Minibinder mutants against a betaproteobacterial calpastatin

A loop histidine, with aromatic side chains for neighbors, marks the site studied here on calpastatin from Betaproteobacteria. The design facing it is a helical minibinder of 71 residues. All structures and all changes in binding are computed predictions, and none has been checked by experiment.

Target sequence: MIIPNQPQNEGSLQRFVDAQNEYYGQVLKELSQGKKTSHWIWFIFPQIRGLGFSEFSQYFGIDGSIEAKSYWKNPLLKKRYEECLQLILDANDSSLNILGRTDAQKLQSSITLFLSIAPNSELLHFALEQLFAGEVDKKSVQILANLNQQPD

Starting binder sequence: MPLPPVPAEVLRRILRELMRMPPEETRRLYREYAAAFEAGEDVPEAAAVLRALQFFAYSPGGDADAYYRNR

Predicted complex (target, then binder):
């Protein structure tokens, strides 16, 4: 179960696995029907930390390129990310209509993040082109650039 | 009017229910429980639900995160 601000889960990929174990069935149902109707954007399409300030935005925020790479190397997390993204593409509808304005922006930020560490992903490039006219999230790019200038 | 602490188990149960609701319903619950809390009605229940809803950064606008409000 998700308990934000639990230090033992902060910075751990387990926080995503735990949330997905509870909600993934509902996520697939909603996306297969072409409309997100509940609250799950943060742990299905994670974004770089620093964009949002809600409890969930902070708890599920990705802490830089090292964690993003770990997420993308995790077979379960990567498979589920790609499965959900493919369902959005299969709906043949805008991200605005499927997700709503705020969550569509979160999806754009998430694709931007994972393209930064998986630049050869055909699915991510295709999704960015189809859903966002090929435009990356400029704030995510700025945060990632700033983090790459700092020692780990 | 700070919200009192809520036991983690209670918060987890309420969050589980709220996470499955449409944004329109969670927005309505926010308004109803905020009014009840300010009126001193059902204060322990209202506080628990309001604390859980704060995970969504709820206001009358609903599902906004701070950076999306500033764009």
């Amino acid at each position: 179960m998700i308990i934000p601000n639990q230090p033992q889960n902060e910075g751990s990929l387990q926080r995503f696995v735990d949330a997905q174990n509870e909600y993934y069935g509902q996520v697939l149902k909603e996306l297969s029907q072409g409309k997100k109707t509940s609250h799950w954007i943060w742990f299905i399409f994670p974004q770089i930390r620093g964009l949002g300030f809600s409890e969930f935005s902070q708890y599920f925020g990705i802490d830089g390129s090292i964690e993003a790479k770990s997420y993308w190397k995790n077979p379960l997390l990567k498979k589920r990310y790609e499965e959900c993204l493919q369902l959005i593409l299969d709906a043949n509808d805008s991200s605005l209509n499927i997700l709503g304005r705020t969550d569509a922006q979160k999806l754009q930020s998430s694709i931007t993040l994972f393209l930064s560490i998986a630049p050869n992903s055909e699915l991510l490039h295709f999704a960015l082109e189809q859903l966002f006219a090929g435009e990356v999230d400029k704030k995510s790019v700025q945060i990632l650039a700033n983090l790459n200038q700092q020692p780990d | 009017m700070p919200l009192p602490p809520v036991p983690a188990e209670v918060l987890r149960r309420i969050l589980r229910e709220l996470m499955r609701m449409p944004p329109e319903e969670t927005r309505r619950l926010y308004r109803e429980y905020a009014a009840a809390f300010e009126a001193g009605e059902d204060v322990p229940e209202a506080a628990a639900v309001l604390r859980a809803l704060q995970f969504f950064a709820y206001s009358p606008g609903g599902d906004a995160d701070a950076y999306y409000r500033n764009r």

The histidine is target His39. In the starting model, the end of binder helix 1 and the loop after it form backbone hydrogen bonds with this residue. Helix 3 lies against target Phe56, and the binder's tail reaches the target loop from Gly52 to Ser54. Each mutant is made from the best design so far and compared with it, and all mutations are in the binder.

Leu18Asn/Asp65Tyr ranks far worse than the starting design. Binder Leu18, in helix 1, only grazes target His39. Binder Asp65, in the tail, hydrogen bonds to target Ser54 and the backbone of Phe53 and Ser54, and forms a salt bridge with target Lys106. The mutant cannot be placed reliably on the target, so its contacts are unknown, and the loss cannot be assigned to either mutation.

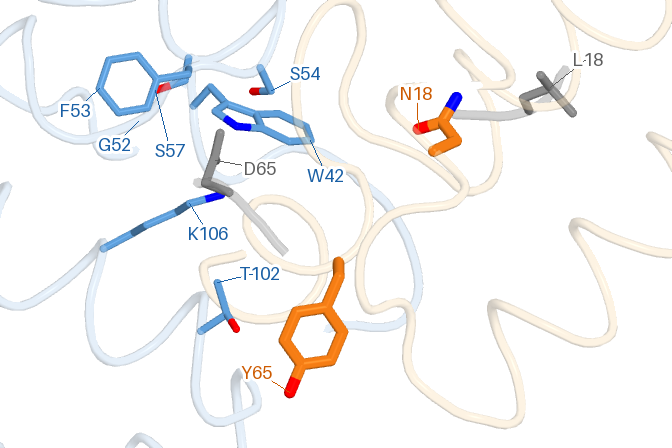
Leu18Asn/Asp65Tyr is laid onto the earlier pose, with old side chains in gray, new ones in orange and target residues, including Phe53, Ser54 and Lys106, in blue. These views use one predicted model apiece and draw its polar contacts as dashes; only those that persist from model to model count as bonds in the text.

With Met19Gln, predicted binding is greatly reduced. Binder Met19, at the end of helix 1, nestles among target Tyr23, His39, Phe43 and Phe56 and shares a backbone hydrogen bond with His39. Glutamine is about as long, but no convincing complex emerges. Its amide would probably give up water among these rings without finding good replacement partners.

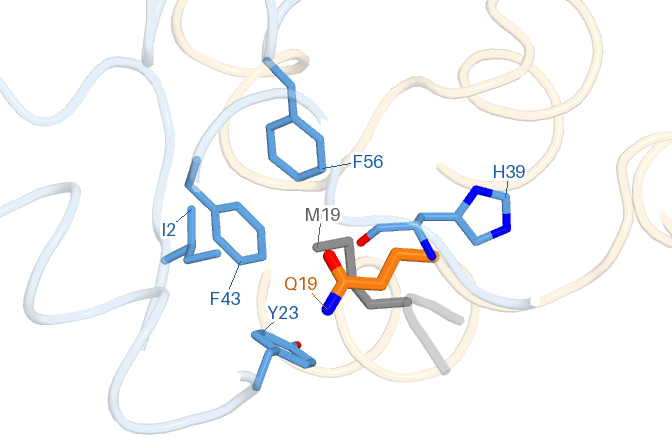
Met19Gln is overlaid on the earlier pose among target Tyr23, His39, Phe43 and Phe56.

Arg16Leu/Ala66Val is strongly disfavored by the calculation. Binder Arg16, in helix 1, rests on target Met1 and pairs with the negative charge of target Glu22, while Ala66 in the binder's tail has no stable partner. The mutant's position is uncertain. Leucine cannot form the salt bridge, which is a plausible cost, although the valine may contribute too.

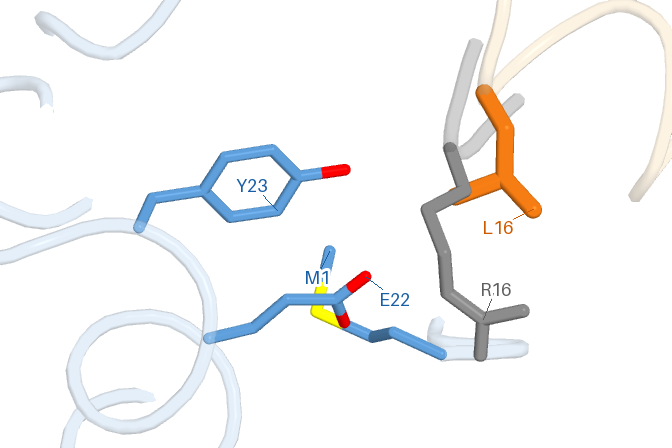
Arg16Leu is shown with target Met1, Glu22 and Tyr23.

Pro22Asn is expected to hurt a great deal. Binder Pro22 sits in the loop between helices 1 and 2 and only brushes target Thr37 and His39, so direct contacts do not explain why the mutant lacks a well-defined pose. Proline restricts the backbone and may hold this loop in a shape that suits the target.

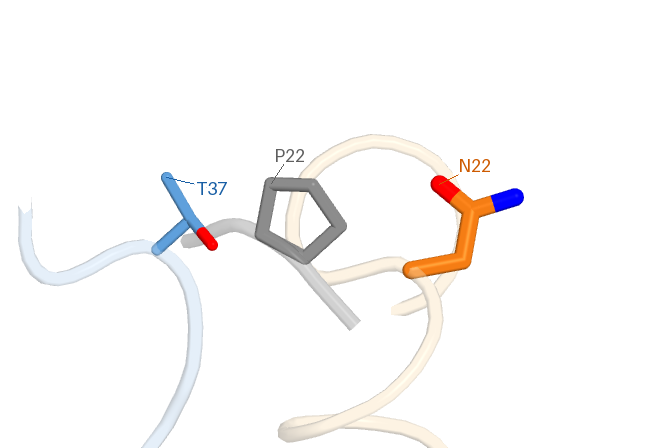
Pro22Asn is laid onto the earlier pose beside target Thr37.

Thr26Ser/Asp65Trp ranks much worse. Binder Thr26, in helix 2, lies just within reach of target His39, and serine removes its methyl group. Tryptophan replaces the tail carboxylate that engages target Ser54 and Lys106. The model gives no dependable arrangement for the pair, and this mutant alone cannot separate the two effects.

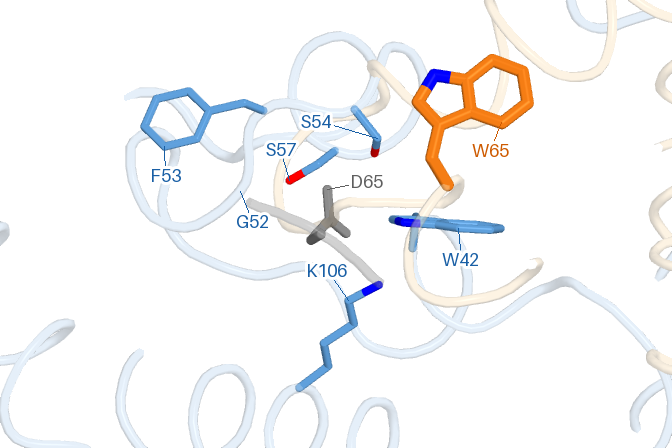
Asp65Trp is overlaid on the earlier pose near target Trp42, Phe53, Ser54 and Lys106.

Predicted binding falls sharply with Met21Asp. Binder Met21, in the loop after helix 1, hydrogen bonds to target His39 through its backbone. Aspartate could in principle keep that bond, yet the mutant has no reliable pose. The contacts leave this unexplained, though the side chain may influence the loop's shape.

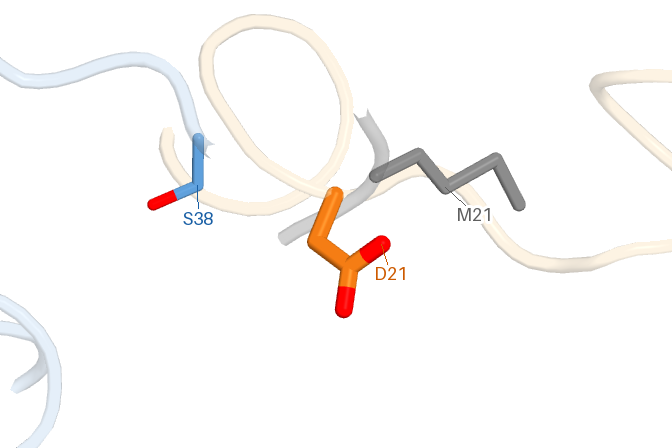
Met21Asp is laid onto the earlier pose next to target Ser38.

Asp65Trp on its own leaves predicted binding about unchanged and is not carried forward. The aspartate's hydrogen bonds to target Phe53 and Ser54 and its salt bridge to Lys106 are gone, and tryptophan makes no lasting contact in their place. That polar network thus appears dispensable. The earlier double mutants at this position may owe their losses to Thr26Ser and Leu18Asn, or to the combinations, although tyrosine is not tested alone.

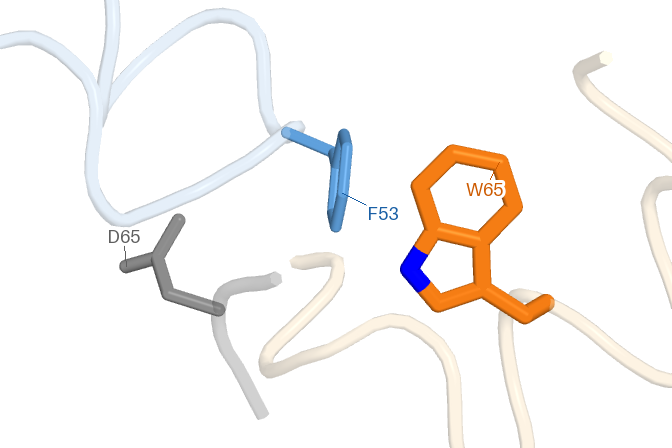
Asp65Trp is shown near target Phe53, with the old binder laid onto the new pose.

The calculation strongly disfavors Met19Tyr. A rigid ring with a hydroxyl replaces the flexible methionine among target Tyr23, His39, Phe43 and Phe56, and the binder no longer settles into a clear position. Together with the glutamine result, this suggests that the pocket suits a side chain that is both nonpolar and slender.

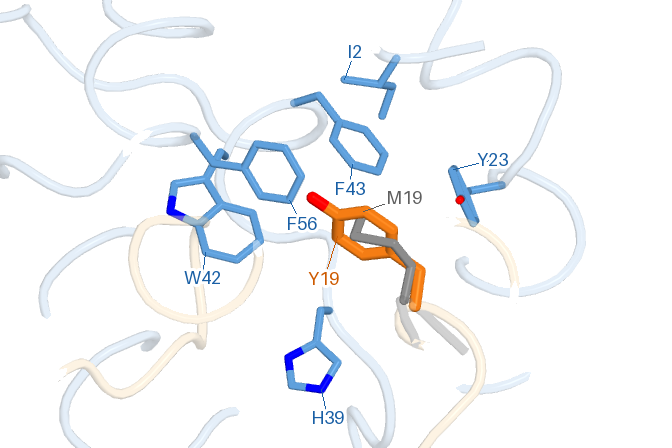
Met19Tyr is overlaid on the earlier pose among target Tyr23, His39, Trp42, Phe43 and Phe56.

Pro23Gln improves predicted binding and becomes the best design so far. At the start of binder helix 2, proline simply leans on target Thr37 and His39. Glutamine stays against His39 and adds a backbone-to-backbone hydrogen bond with Thr37 and a hydrogen bond to the backbone of target Ser38. Unlike proline, it has a backbone NH and a side-chain amide to offer this loop, which likely explains the gain. Binder Arg20 also picks up packing and hydrogen bonds with target Gln26.

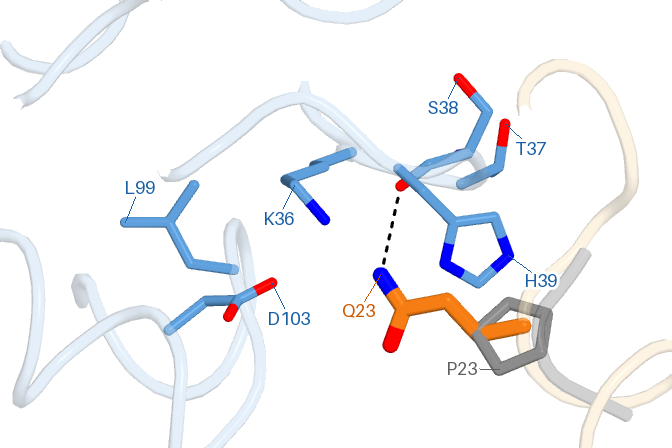
Pro23Gln is shown with target Lys36, Thr37, Ser38 and His39.

Added to the Gln23 design, Arg16Phe/Met21Trp ranks far worse. Phenylalanine cannot keep the salt bridge from helix 1 to target Glu22, and tryptophan adds bulk to the loop whose backbone meets target His39. The resulting complex is too uncertain to interpret. Both positions have already figured in poorly ranked mutants, and either could be responsible.

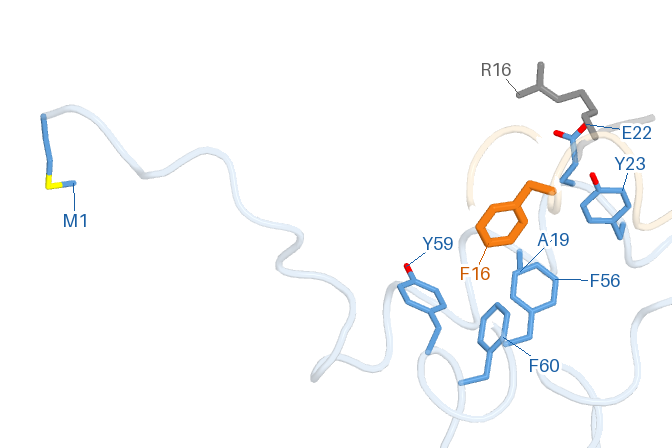
Arg16Phe is shown with target residues including Met1, Glu22, Tyr23 and Phe56.

Phe55Val is expected to hurt substantially. Binder Phe55, in helix 3, lies against target Pro4, Glu55 and Phe56 and makes a backbone hydrogen bond with the last of these. The valine mutant has no trustworthy placement. A short, branched side chain may fill this space poorly when the neighboring binder residues stay as they are.

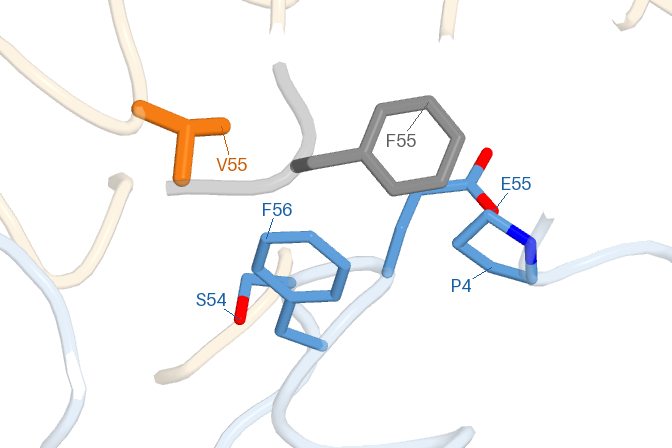
Phe55Val is laid onto the earlier pose by target Pro4, Ser54, Glu55 and Phe56.

For Phe56Trp/Tyr67Arg, predicted binding is much reduced. At binder position 56 in helix 3, tryptophan touches the same target residues as phenylalanine: His39, Trp42 and Phe56. In the tail, binder Tyr67 contacts target Leu51 and Lys139 and hydrogen bonds to Asp137, whereas arginine meets only target Phe53. Despite some new contacts elsewhere, binder Arg51 loses its salt bridge to target Glu55, and binder Asp65 loses a hydrogen bond to target Ser54. Crowding by the larger ring and rearrangement of the tail are both possible causes.

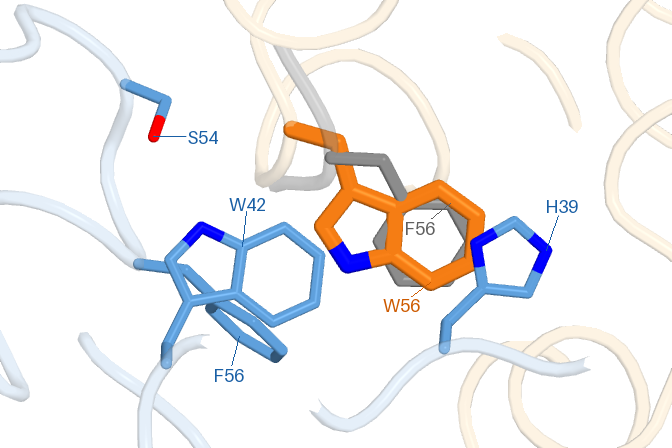
Phe56Trp is shown with target His39, Trp42, Ser54 and Phe56.

Thr26Tyr is heavily disfavored by the calculation. In the Gln23 design, binder Thr26 both touches target His39 and hydrogen bonds to it. With tyrosine the model finds no definite binding mode, perhaps because the ring is too large here and carries its hydroxyl too far out.

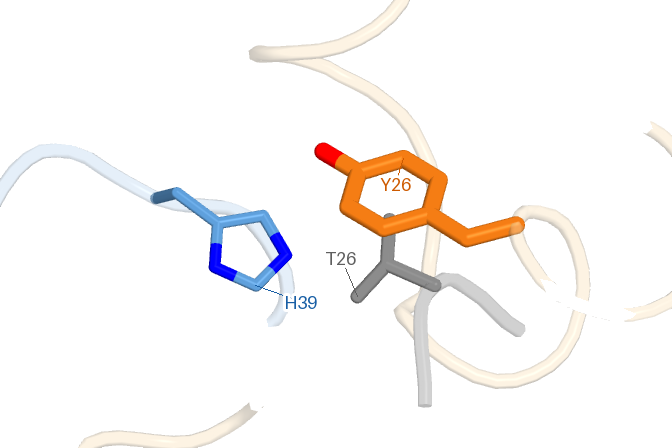
Thr26Tyr is shown beside target His39.

Leu15Ser ranks far below the best design so far. Binder Leu15, in helix 1, makes a nonpolar contact with target Pro4, and the mutant's pose is unresolved. Small, polar serine probably leaves that surface uncovered and may also make the helix less stable.

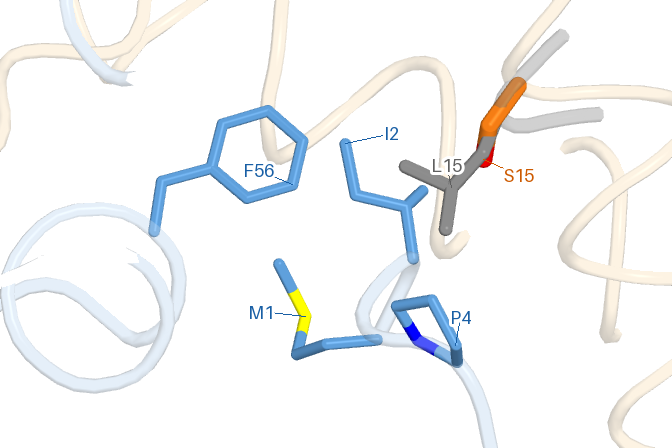
Leu15Ser is shown with target Met1, Ile2, Pro4 and Phe56.

Arg20Ile/Arg69Met brings a large drop in predicted binding. Binder Arg20, just after helix 1, lies along target Tyr23 and Gln26 and hydrogen bonds to Gln26 and the backbone of Glu22. Binder Arg69, in the tail, has only glancing contact with target Thr102. Both mutations trade a positive charge for a nonpolar group, but without a credible complex the cause stays open.

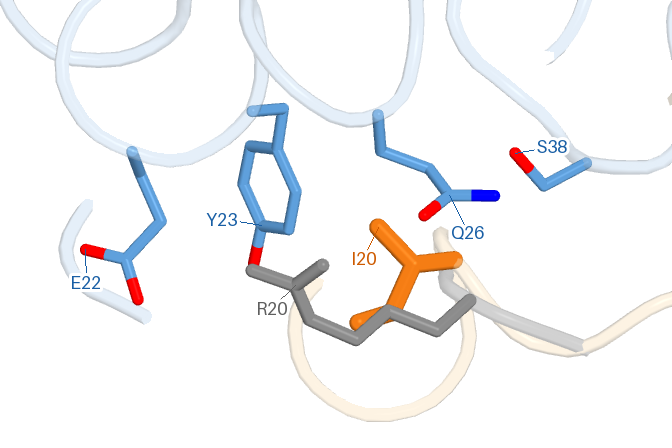
Arg20Ile is shown with target Glu22, Tyr23, Gln26 and Ser38.

Met21Thr is expected to hurt badly. Binder Met21 reaches target His39 only through its backbone, yet threonine, like aspartate, leaves the binder without a clear placement. Methionine may support the loop's geometry in a way these replacements cannot, though the target contacts do not show how.

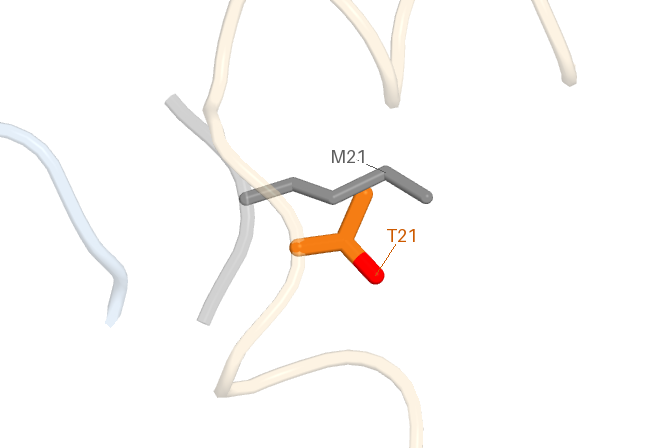
Met21Thr is shown with no target residue close enough to be drawn.

Arg51Asn ranks much worse. Binder Arg51 extends from helix 3 to form a salt bridge with target Glu55. Asparagine is shorter and neutral, and the mutant does not dock convincingly, so this charge pair may help to position the helix.

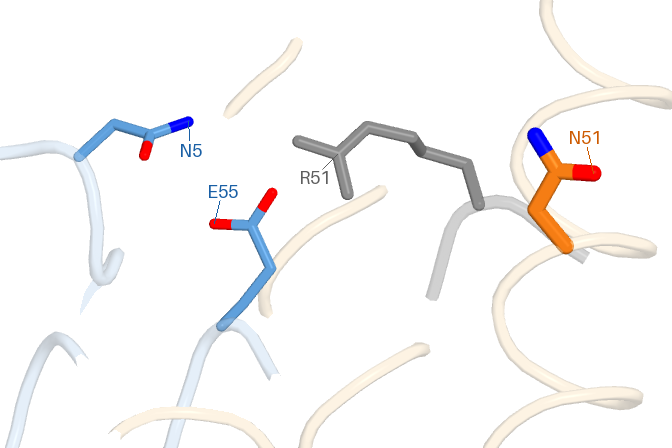
Arg51Asn is overlaid on the earlier pose near target Asn5 and Glu55.

Arg20Thr is favored by the calculation and is carried forward with Gln23. Threonine keeps the contact with target Tyr23 but gives up arginine's interactions with target Glu22 and Gln26, so the contacts do not account for the gain. A short polar residue may suit the turn out of helix 1, or cost less to hold still. The result also suggests that losing those interactions is not, in itself, what harms Arg20Ile/Arg69Met.

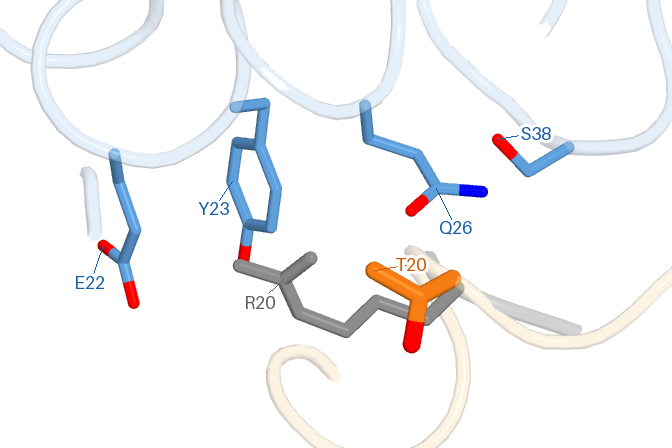
Arg20Thr is shown with target Glu22, Tyr23, Gln26 and Ser38.

Phe55Val/Phe56Met ranks better than the Thr20/Gln23 design, and both mutations are kept. In helix 3, binder Val55 retains the contacts with target Pro4, Glu55 and Phe56 and makes a backbone hydrogen bond to target Phe56. Binder Met56 stays against target His39 and Phe56 but no longer touches Trp42. Binder Leu15 now reaches target Phe56, and binder Met19 gains packing against His39, while a few peripheral contacts go, including the salt bridge from binder Arg71 to target Asp137. Two smaller side chains may let helix 1 seat more closely. Since Phe55Val alone ranks far worse in the earlier background, its effect seems to depend on Met56, Thr20 or both.

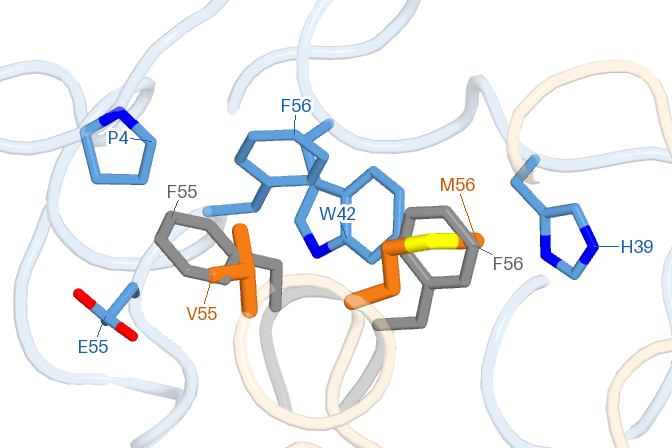
Phe55Val/Phe56Met is shown with target Pro4, His39, Trp42, Glu55 and Phe56.

The best design overall is Arg20Thr/Pro23Gln/Phe55Val/Phe56Met. It ranks far better than the start, and its interface is predicted with confidence.

Final binder sequence: MPLPPVPAEVLRRILRELMTMPQEETRRLYREYAAAFEAGEDVPEAAAVLRALQVMAYSPGGDADAYYRNR

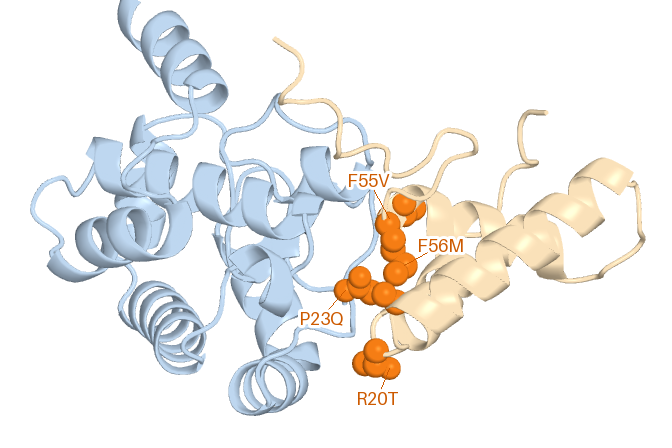
The whole final complex is shown with the target in pale blue, the binder in pale orange and the side chains that differ from the start as orange spheres.

The predictions favor a binder that surrounds target His39 and fills the aromatic pocket beside it. Binder position 19 does best with methionine rather than a polar amide or an aromatic ring. Gln23 supplies hydrogen bonds to the backbone of target Thr37 and Ser38, and a compact Thr26 supplies one to His39. In the connecting binder loop, threonine is preferred to arginine at position 20, and Met21 and Pro22 are best retained even though their side chains hardly meet the target.

Around this center, the calculations favor nonpolar leucine at binder position 15 and arginine at 51, opposite target Glu55. Arginine at 16, opposite target Glu22, probably matters too, though that evidence comes only from double mutants. Binder positions 55 and 56 call for nonpolar side chains chosen together, with valine and methionine the best pair tried. The changes to avoid are polar residues at the nonpolar contacts, added bulk beside target His39 and removal of those two salt bridges, while the polar contacts of binder Asp65 and Arg71 appear easier to give up.